Scientist: The target is the probable scaffold protein gp13 of Escherichia phage T7: MMTIRPTKSTDFEVFTPAHHDILEAKAAGIEPSFPDASECVTLSLYGFPLAIGGNCGDQCWFVTSDQVWRLSGKAKRKFRKLIMEYRDKMLEKYDTLWNYVWVGNTSHIRFLKTIGAVFHEEYTRDGQFQLFTITKGG

The starting antibody Fv, numbered sequentially along each chain, is: VH: QVQLVQSGAEVKKPGASVKVSCKAFGYTSIDYLTHWVRQAPGQGLEWVGWINLDNGETNYAQKFQGRVTMTRDTSISTAYMELSRLRSDDTAVYYCARQKIYEIGFAIWGQGTMVTVSS VL: DIQMTQSPSSVSASVGDRVTIACRASESVSIFLNWYQQRPGKAPQLLIYAASKLQSGVPSRFSGSGSGTDFTLTINSLQPEDFATYYCQQLLDDDITFGGGTKLEIK

The predicted pose of the binder on its target:
């Protein structure tokens, strides 16, 4: 049973981010940290967190667990479906969702392309972060 | 001491319904999910479904869809499982069990309720 | 549904032996696998959760290993009270499934 629920503060204590997401925080020169649990949602499997994410208005973000790559193809498709449903809900409120992603986070970039992200090569930040956008229909 | 206590044994005729209760003693918080698992005599374990005692959401094994209903009464810390249109192969011990959220295992089990379906 | 196959279906062993029980999933369940012990006439008891994590109060002679499709429960230095049936269980799919069980008989 996979579902998206409000984040519990205890989710942070058991959550282990994927290696590439840790490297992305280092490339940004910041300590990896989460916002307050009240600002986050958790994609969980029987309560166990597989991803933690949220948005600040139209800026969206997700961090995946190190367990996601071990899921079966069927389970990975359910994971993507739930993320796409959340994306669609946010697109009811905003015309465009966006963020920057570290160019070294190849697994995250690949996933984002499967859910409709368009990468804008002309817009980089600090030479290391690539802008992406997600729009309706795209 | 934390305990799940189930209602007593039931004998039913084919076509009837049975409702089993599962009451929690010794704590006030709801873990995550309450599961129901049955075991026919001499057979293995078979999952029937779960209920989220906090919000009442349910999920039933495909085999039991349309015949099982799970409910709860949080004021008395009790979960219920009702199985309808009983047949002889529903004869089993029915267990309730609680799942802790991050351990993902069924850590606390009731004593079981024997349901016998015979003509 | 994800089918869980246990082997062997039964095993006889002596006190002090090391016993291993295998569980195979028909598709990957990652670490979302648990092990239970059921003594005759009793409810099941959780031994191992998340493939390898020992439940509180369970003796350290029990251990679990594996991820994906192949899992093993190991009992080191078998004791008389370990006479029971052992079940694996997956919690990845919407339909939770158990293995068929392994009956451990002590000589």
């Amino acid at each position: 049973m996979m579902t998206i629920r409000p984040t519990k503060s205890t989710d942070f204590e058991v959550f282990t981010p994927a290696h590439h997401d840790i490297l992305e925080a280092k490339a940004a020169g910041i300590e990896p940290s989460f916002p307050d649990a009240s600002e986050c949602v958790t994609l969980s499997l029987y309560g166990f967190p597989l991803a933690i994410g949220g948005n600040c208005g139209d800026q969206c973000w997700f961090v995946t667990s190190d367990q996601v790559w071990r899921l079966s193809g069927k389970a990975k498709r359910k994971f993507r479906k739930l993320i796409m449903e959340y994306r669609d809900k946010m697109l009811e409120k905003y015309d465009t969702l966006w963020n920057y992603v570290w160019v070294g986070n190849t697994s995250h970039i690949r996933f984002l392309k499967t859910i409709g992200a368009v990468f804008h090569e002309e817009y980089t930040r600090d030479g290391q972060f690539q802008l992406f956008t997600i729009t309706k229909g795209g | 001491q934390v305990q799940l206590v189930q209602s007593g044994a039931e004998v039913k005729k084919p076509g009837a319904s049975v409702k089993v209760s599962c009451k929690a003693f010794g704590y006030t918080s709801i873990d995550y999910l309450t599961h129901w698992v049955r075991q026919a005599p001499g057979q293995g374990l078979e999952w029937v479904g779960w209920i989220n005692l906090d919000n009442g959401e349910t999920n039933y094994a495909q085999k039991f869809q349309g015949r099982v209903t799970m409910t709860r009464d949080t004021s008395i810390s009790t979960a219920y499982m009702e199985l309808s249109r009983l047949r002889s192969d529903d004869t089993a011990v029915y267990y309730c069990a609680r799942q802790k959220i991050y351990e993902i295992g069924f850590a606390i089990w009731g004593q079981g309720t024997m349901v016998t379906v015979s003509s | 549904d994800i089918q869980m196959t246990q082997s062997p279906s039964s095993v006889s062993a002596s006190v002090g032996d090391r016993v291993t029980i295998a569980c195979r999933a028909s598709e990957s369940v990652s670490i979302f696998l648990n092990w239970y012990q059921q003594r005759p006439g009793k409810a099941p008891q959780l031994l191992i959760y998340a493939a390898s994590k020992l439940q509180s109060g369970v003796p350290s002679r029990f251990s679990g290993s594996g991820s994906g499709t192949d899992f093993t429960l190991t009992i080191n230095s078998l004791q008389p009270e370990d006479f029971a049936t052992y079940y694996c269980q997956q919690l990845l799919d919407d339909d939770i499934t158990f293995g068929g069980g392994t009956k451990l008989e002590i000589k």

Colleague: All structures and binding effects here are a model's presumably reasonable guesses, not measurements.

Scientist: Heavy-chain Y32 touches target M1, Y46 and G47. Heavy-chain Q99 hydrogen-bonds to target Y46, heavy-chain Y102 to T10 and D11, and light-chain S28 to R70. Where does heavy-chain Y32V, Q99R and Y102F with light-chain S28H land relative to our reference, the starting design?

Colleague: Far below it, as predicted. No reliable pose emerges, so contacts cannot explain why.

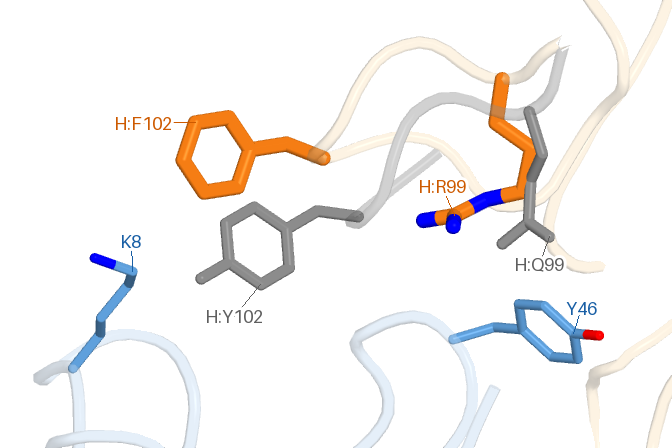
Heavy-chain Y102F and Q99R near target K8 and Y46, with old side chains gray, new ones orange and target residues blue. Dashes in these pictures mark polar contacts in a single prediction; the text counts only contacts that most of the models share.

Scientist: Light-chain S30 hydrogen-bonds to target Q67 and touches R70. Is S30A an upgrade?

Colleague: No, more of a predicted sidegrade. Alanine still touches target R70, suggesting the hydroxyl's bond is dispensable.

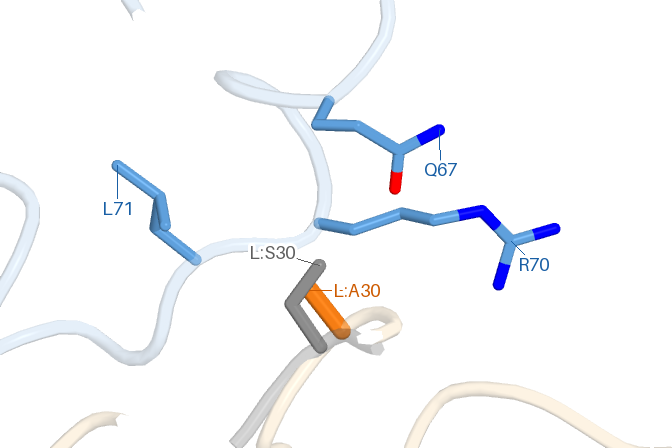
Light-chain S30A beside target Q67, R70 and L71.

Scientist: Heavy-chain Y32 meets target M1, Y46 and G47, and heavy-chain I101 meets K8 and G47. What are Y32D and I101D likely to do to binding?

Colleague: Likely diminish it. Neither aspartate holds a contact, and the light chain loosens around target Y46, which may contribute.

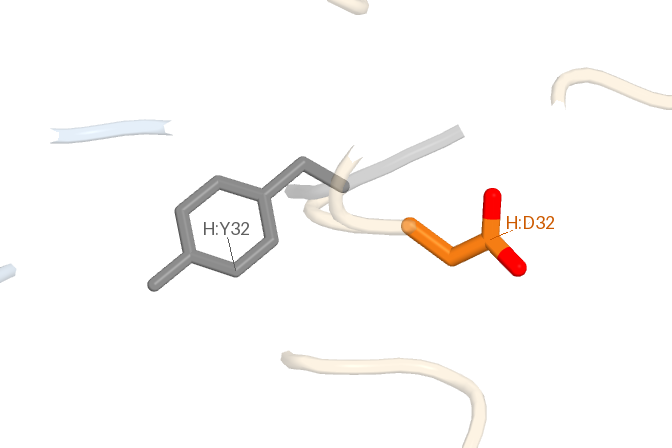
Heavy-chain Y32D, with no target residue nearby.

Scientist: Where does heavy-chain Y32M with I101L, replacing those same residues, land?

Colleague: On par with the reference, in the model. Methionine makes no lasting contact and leucine grazes target K8 and T10. A new salt bridge from heavy-chain D31 to target K8 may compensate.

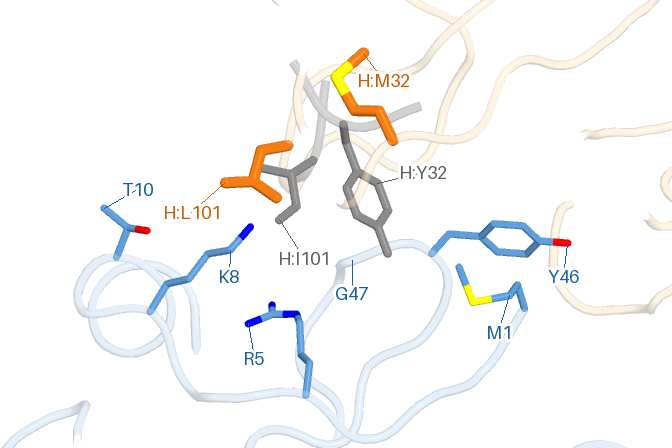
Heavy-chain I101L and Y32M near target M1, K8, T10 and Y46.

Scientist: Is heavy-chain Y32P, Q99E, K100Y and I101D an upgrade? K100 has no steady contact, while the others gather around target Y46 and G47.

Colleague: No, a computed sidegrade. The pose shifts, with proline against target M1 and the acids only brushing the target. Heavy-chain H35 and W50 reach target Y46, perhaps offsetting the losses.

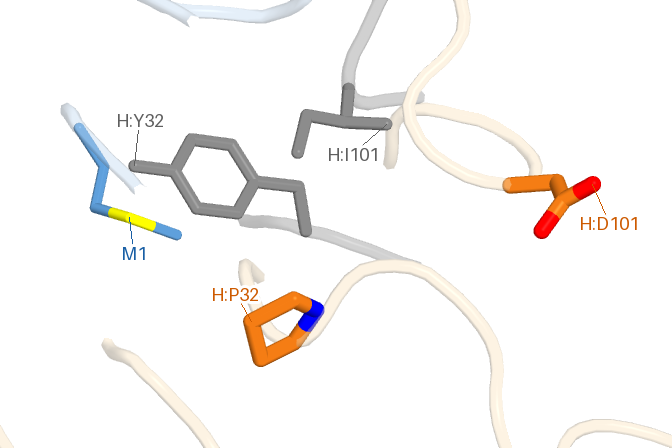
Heavy-chain Y32P and I101D with target M1.

Scientist: Heavy-chain Q99 bonds to target Y46's backbone, and light-chain S30 to target Q67. What should Q99M with S30A do to binding?

Colleague: Likely enhance it, and this becomes the reference. Methionine and heavy-chain I104 rest against target Y46, while heavy-chain Y32 disengages. Since S30A alone is neutral, methionine's flexible, nonpolar fit against the ring probably supplies the gain.

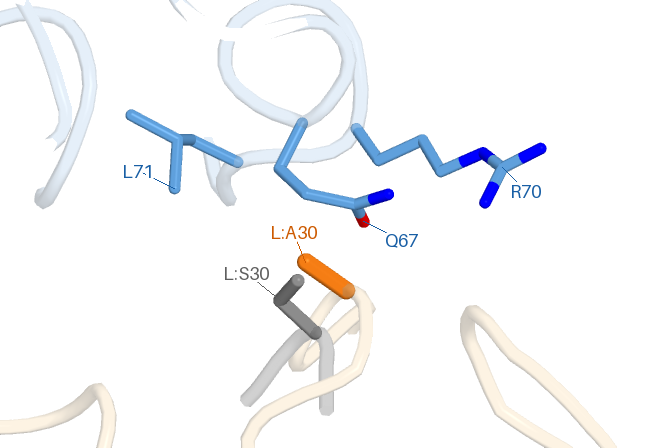
Light-chain S30A near target Q67, R70 and L71.

Scientist: Heavy-chain L33 now touches target M1 and Y46, and light-chain A30 touches R70. Where does L33D with A30S land?

Colleague: On par, by prediction. Aspartate loses both contacts and serine bonds to target Q67. Heavy-chain W50 and E57 may fill in at target Y46 and M1.

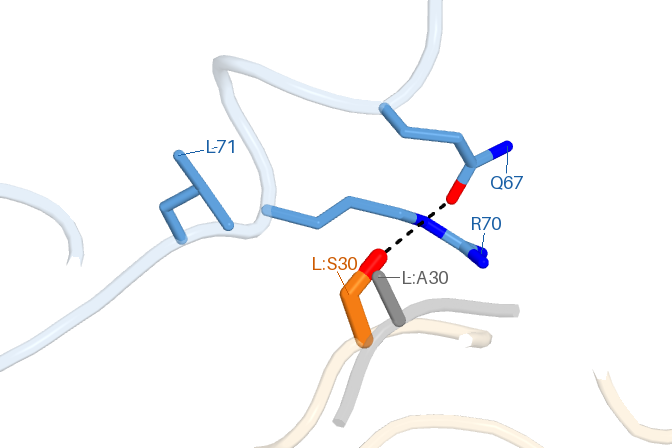
Light-chain A30S beside target Q67, R70 and L71.

Scientist: Heavy-chain M99 contacts target Y46, while light-chain A30, I31 and L92 cover target Q67, R70, L71 and A75. Is M99L with A30S, I31F and L92F an upgrade?

Colleague: No, a large predicted downgrade. Leucine keeps target Y46 and light-chain F31 reaches target F48, but light-chain F32 loses F48 and light-chain F92 misses target L71. The added rings may crowd this patch.

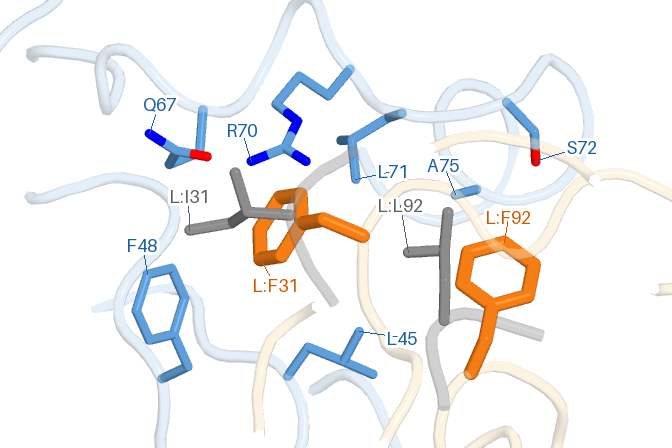
Light-chain L92F and I31F among target F48, Q67, L71 and A75.

Scientist: Light-chain I31 touches target Q67. What's I31M likely to do to binding?

Colleague: Likely enhance it slightly, making this the reference. Methionine adds contact with target F48 and a backbone hydrogen bond to Q67. Its longer, unbranched shape probably provides the reach.

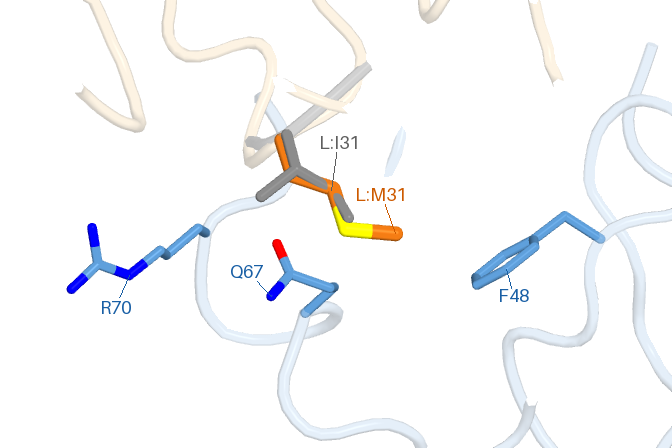
Light-chain I31M beside target F48, Q67 and R70.

Scientist: Heavy-chain I30, Y32 and I101 now lack steady contacts, and light-chain A30 lies against target R70, bonded backbone to backbone. Where does I30T, Y32D and I101D with A30S land?

Colleague: Far below the reference, in the prediction. Threonine reaches target K8 and serine bonds to Q67, but the aspartates find no partner. Light-chain M31 loses its backbone bond and light-chain F32 loses target F48, which may matter.

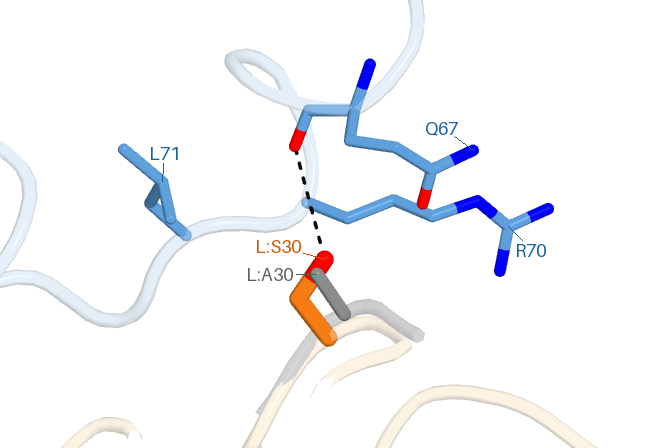
Light-chain A30S near target Q67, R70 and L71.

Scientist: Heavy-chain W50 and M99 touch target M1 and Y46, respectively. Is W50V with M99A an upgrade?

Colleague: No, a large modelled downgrade. Valine only skims those residues and alanine has no stable contact, probably leaving the patch underfilled.

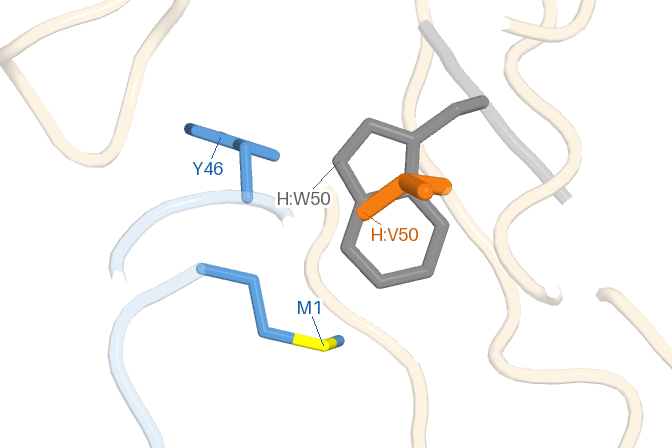
Heavy-chain W50V near target M1 and Y46.

Scientist: Heavy-chain Y102 nestles among target T10, D11, V14, G47 and P49. Heavy-chain I104 touches target F48, and light-chain L92 touches L71 and A75. What should Y102N, I104V and L92K, plus heavy-chain W50I beside target M1, do to binding?

Colleague: Likely diminish it greatly. There is no dependable pose to inspect, though losing so much nonpolar surface is a plausible cause.

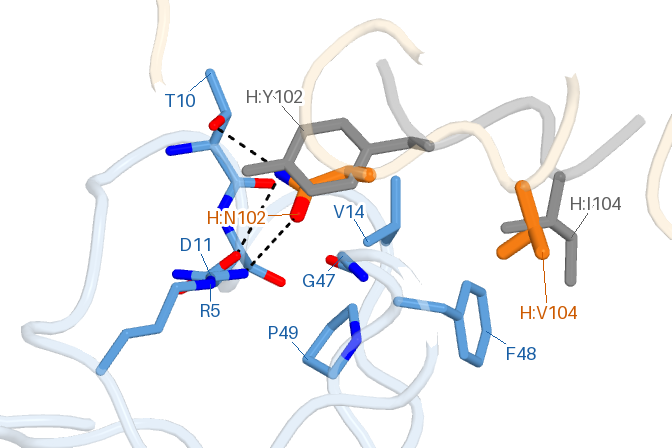
Heavy-chain Y102N and I104V among target T10, D11, V14, F48 and P49.

Scientist: Heavy-chain D54 has no regular target contact. Where does D54N land?

Colleague: Slightly below the reference, as computed. Asparagine has none either, so the contacts don't explain the dip.

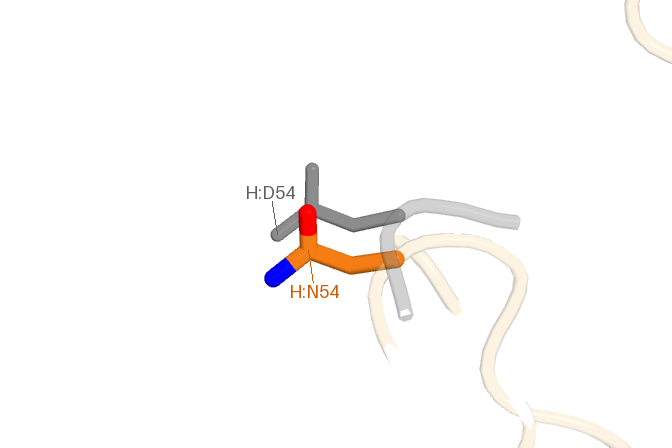
Heavy-chain D54N, with no target residue nearby.

Scientist: Light-chain A30 sits against target R70, and light-chain D94 pairs with target K78. Is A30D with D94R an upgrade?

Colleague: No, a large predicted downgrade. Aspartate moves to target L71 and S72, and the salt bridge disappears. Arginine facing lysine is probably unfavorable, though the loop's altered backbone bonds could also count.

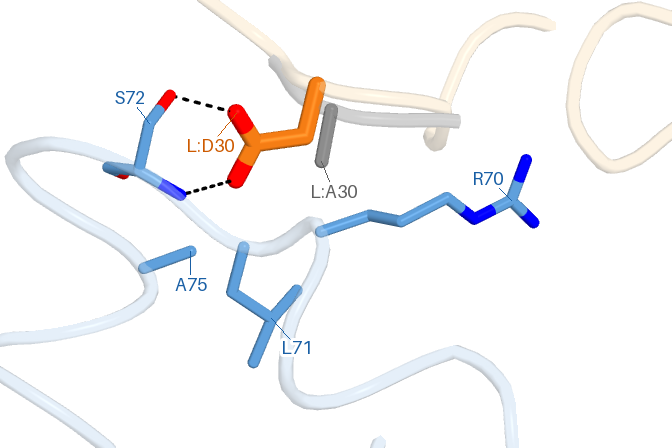
Light-chain A30D near target R70, L71 and S72.

Scientist: Light-chain S28 bonds to the backbone of target R70 and S72. What should S28Q do to binding alongside light-chain D94Q, which replaces target K78's partner?

Colleague: Likely diminish it slightly. Light-chain Q28 keeps the bond to target S72, but salt bridges to target K74 and K78 vanish, which may explain the cost.

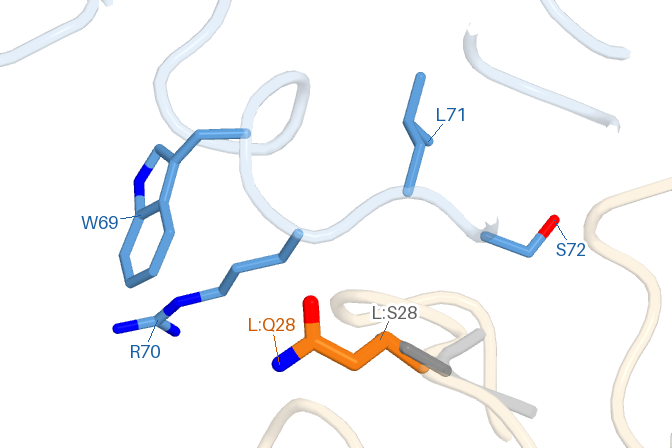
Light-chain S28Q beside target R70, L71 and S72.

Scientist: Heavy-chain M99 touches target Y46, heavy-chain I101 is free, and light-chain A30 and M31 cover target R70, F48 and Q67. Where does M99L and I101D with A30S and M31I land?

Colleague: Below the reference, in the model. Serine bonds to target Q67, but aspartate stays unpaired, leucine hardly reaches Y46 and isoleucine misses F48. Looser packing may be responsible.

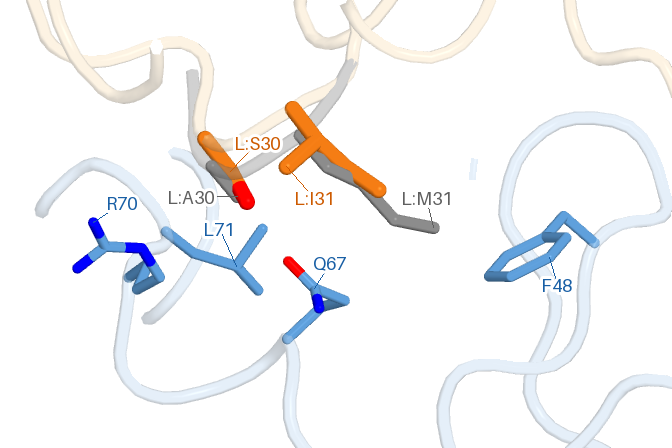
Light-chain A30S and M31I near target F48, Q67 and R70.

Scientist: Is heavy-chain M99L with light-chain M31F, replacing the same methionines, an upgrade?

Colleague: No, a large computed downgrade. Both keep their packing partners, but the backbone bond to target Q67 goes, as do neighbors' contacts with target M1, L71 and S72. Shape seems to matter beyond being nonpolar.

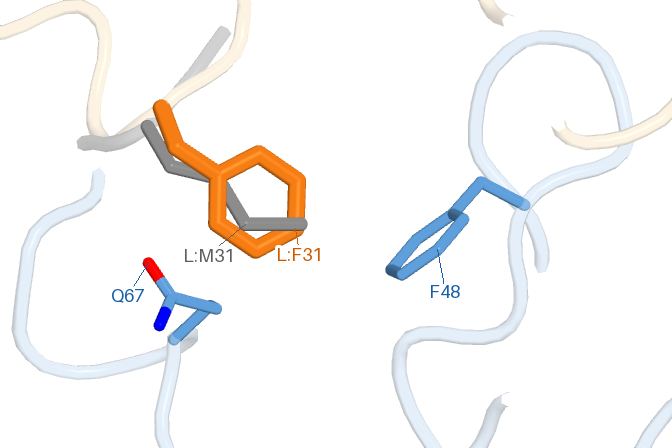
Light-chain M31F beside target F48 and Q67.

Scientist: Heavy-chain L33 touches target M1 and Y46, while light-chain S28, A30 and M31 hold target F48, Q67, R70 and S72. What should L33W with S28D, A30V and M31Y do to binding?

Colleague: Likely diminish it greatly. Tryptophan trades target Y46 for T3, aspartate disengages, valine keeps target R70, and tyrosine bonds to Q67 but misses F48. The pose shifts, perhaps from added bulk.

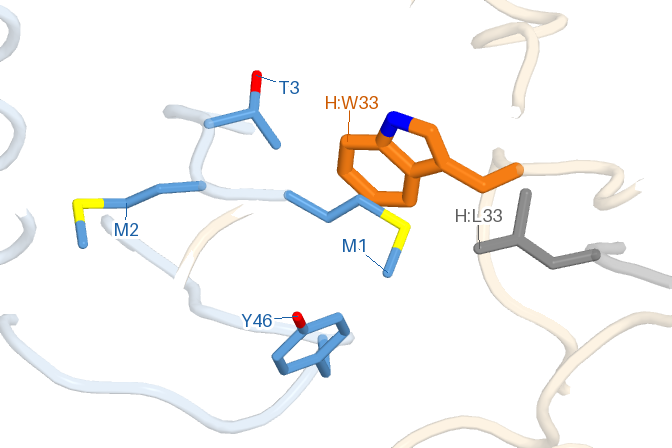
Heavy-chain L33W near target M1, T3 and Y46.

Scientist: Heavy-chain I30, N52, D54 and I101 all lack steady contacts. Where does I30T, N52D, D54N and I101E land?

Colleague: Slightly above the reference, by prediction, so all four changes stay. Threonine brushes target K8, while heavy-chain D52 and N54 remain free. Glutamate forms a salt bridge with target K8, which the shorter aspartate never does here. That plausibly helps, though no variant isolates it.

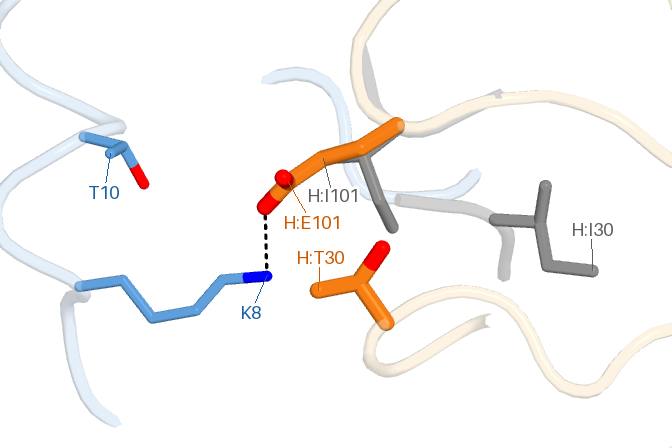
Heavy-chain I101E and I30T near target K8 and T10.

Scientist: Which design is best overall?

Colleague: That one, predicted to be far better than the start. It carries heavy-chain I30T, N52D, D54N, Q99M and I101E with light-chain S30A and I31M: VH: QVQLVQSGAEVKKPGASVKVSCKAFGYTSTDYLTHWVRQAPGQGLEWVGWIDLNNGETNYAQKFQGRVTMTRDTSISTAYMELSRLRSDDTAVYYCARMKEYEIGFAIWGQGTMVTVSS VL: DIQMTQSPSSVSASVGDRVTIACRASESVAMFLNWYQQRPGKAPQLLIYAASKLQSGVPSRFSGSGSGTDFTLTINSLQPEDFATYYCQQLLDDDITFGGGTKLEIK

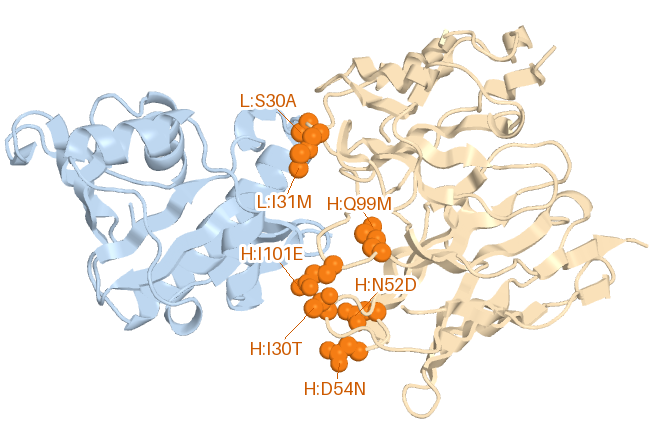
The final complex, with the target pale blue, the binder pale orange and side chains that differ from the start as orange spheres.

Scientist: What does this target want from a binder?

Colleague: The predictions favor flexible, nonpolar packing on target Y46 and F48, from methionines at heavy-chain 99 and light-chain 31. Heavy-chain L33, W50 and I104 and light-chain F32 and L92 extend that surface. Heavy-chain Y102 adds a ring and hydrogen bonds at target T10 and D11, and small residues at light-chain 28 and 30 lie along the target backbone near R70. They also favor acids facing lysines: heavy-chain E101 at target K8, and light-chain D93 and D94 at target K74 and K78.

They disfavor aromatics at light-chain 31, leucine or alanine at heavy-chain 99, smaller residues at heavy-chain 50 and 102, and positive charge at light-chain 94. Each of those warnings comes from combined changes, so individual blame remains uncertain.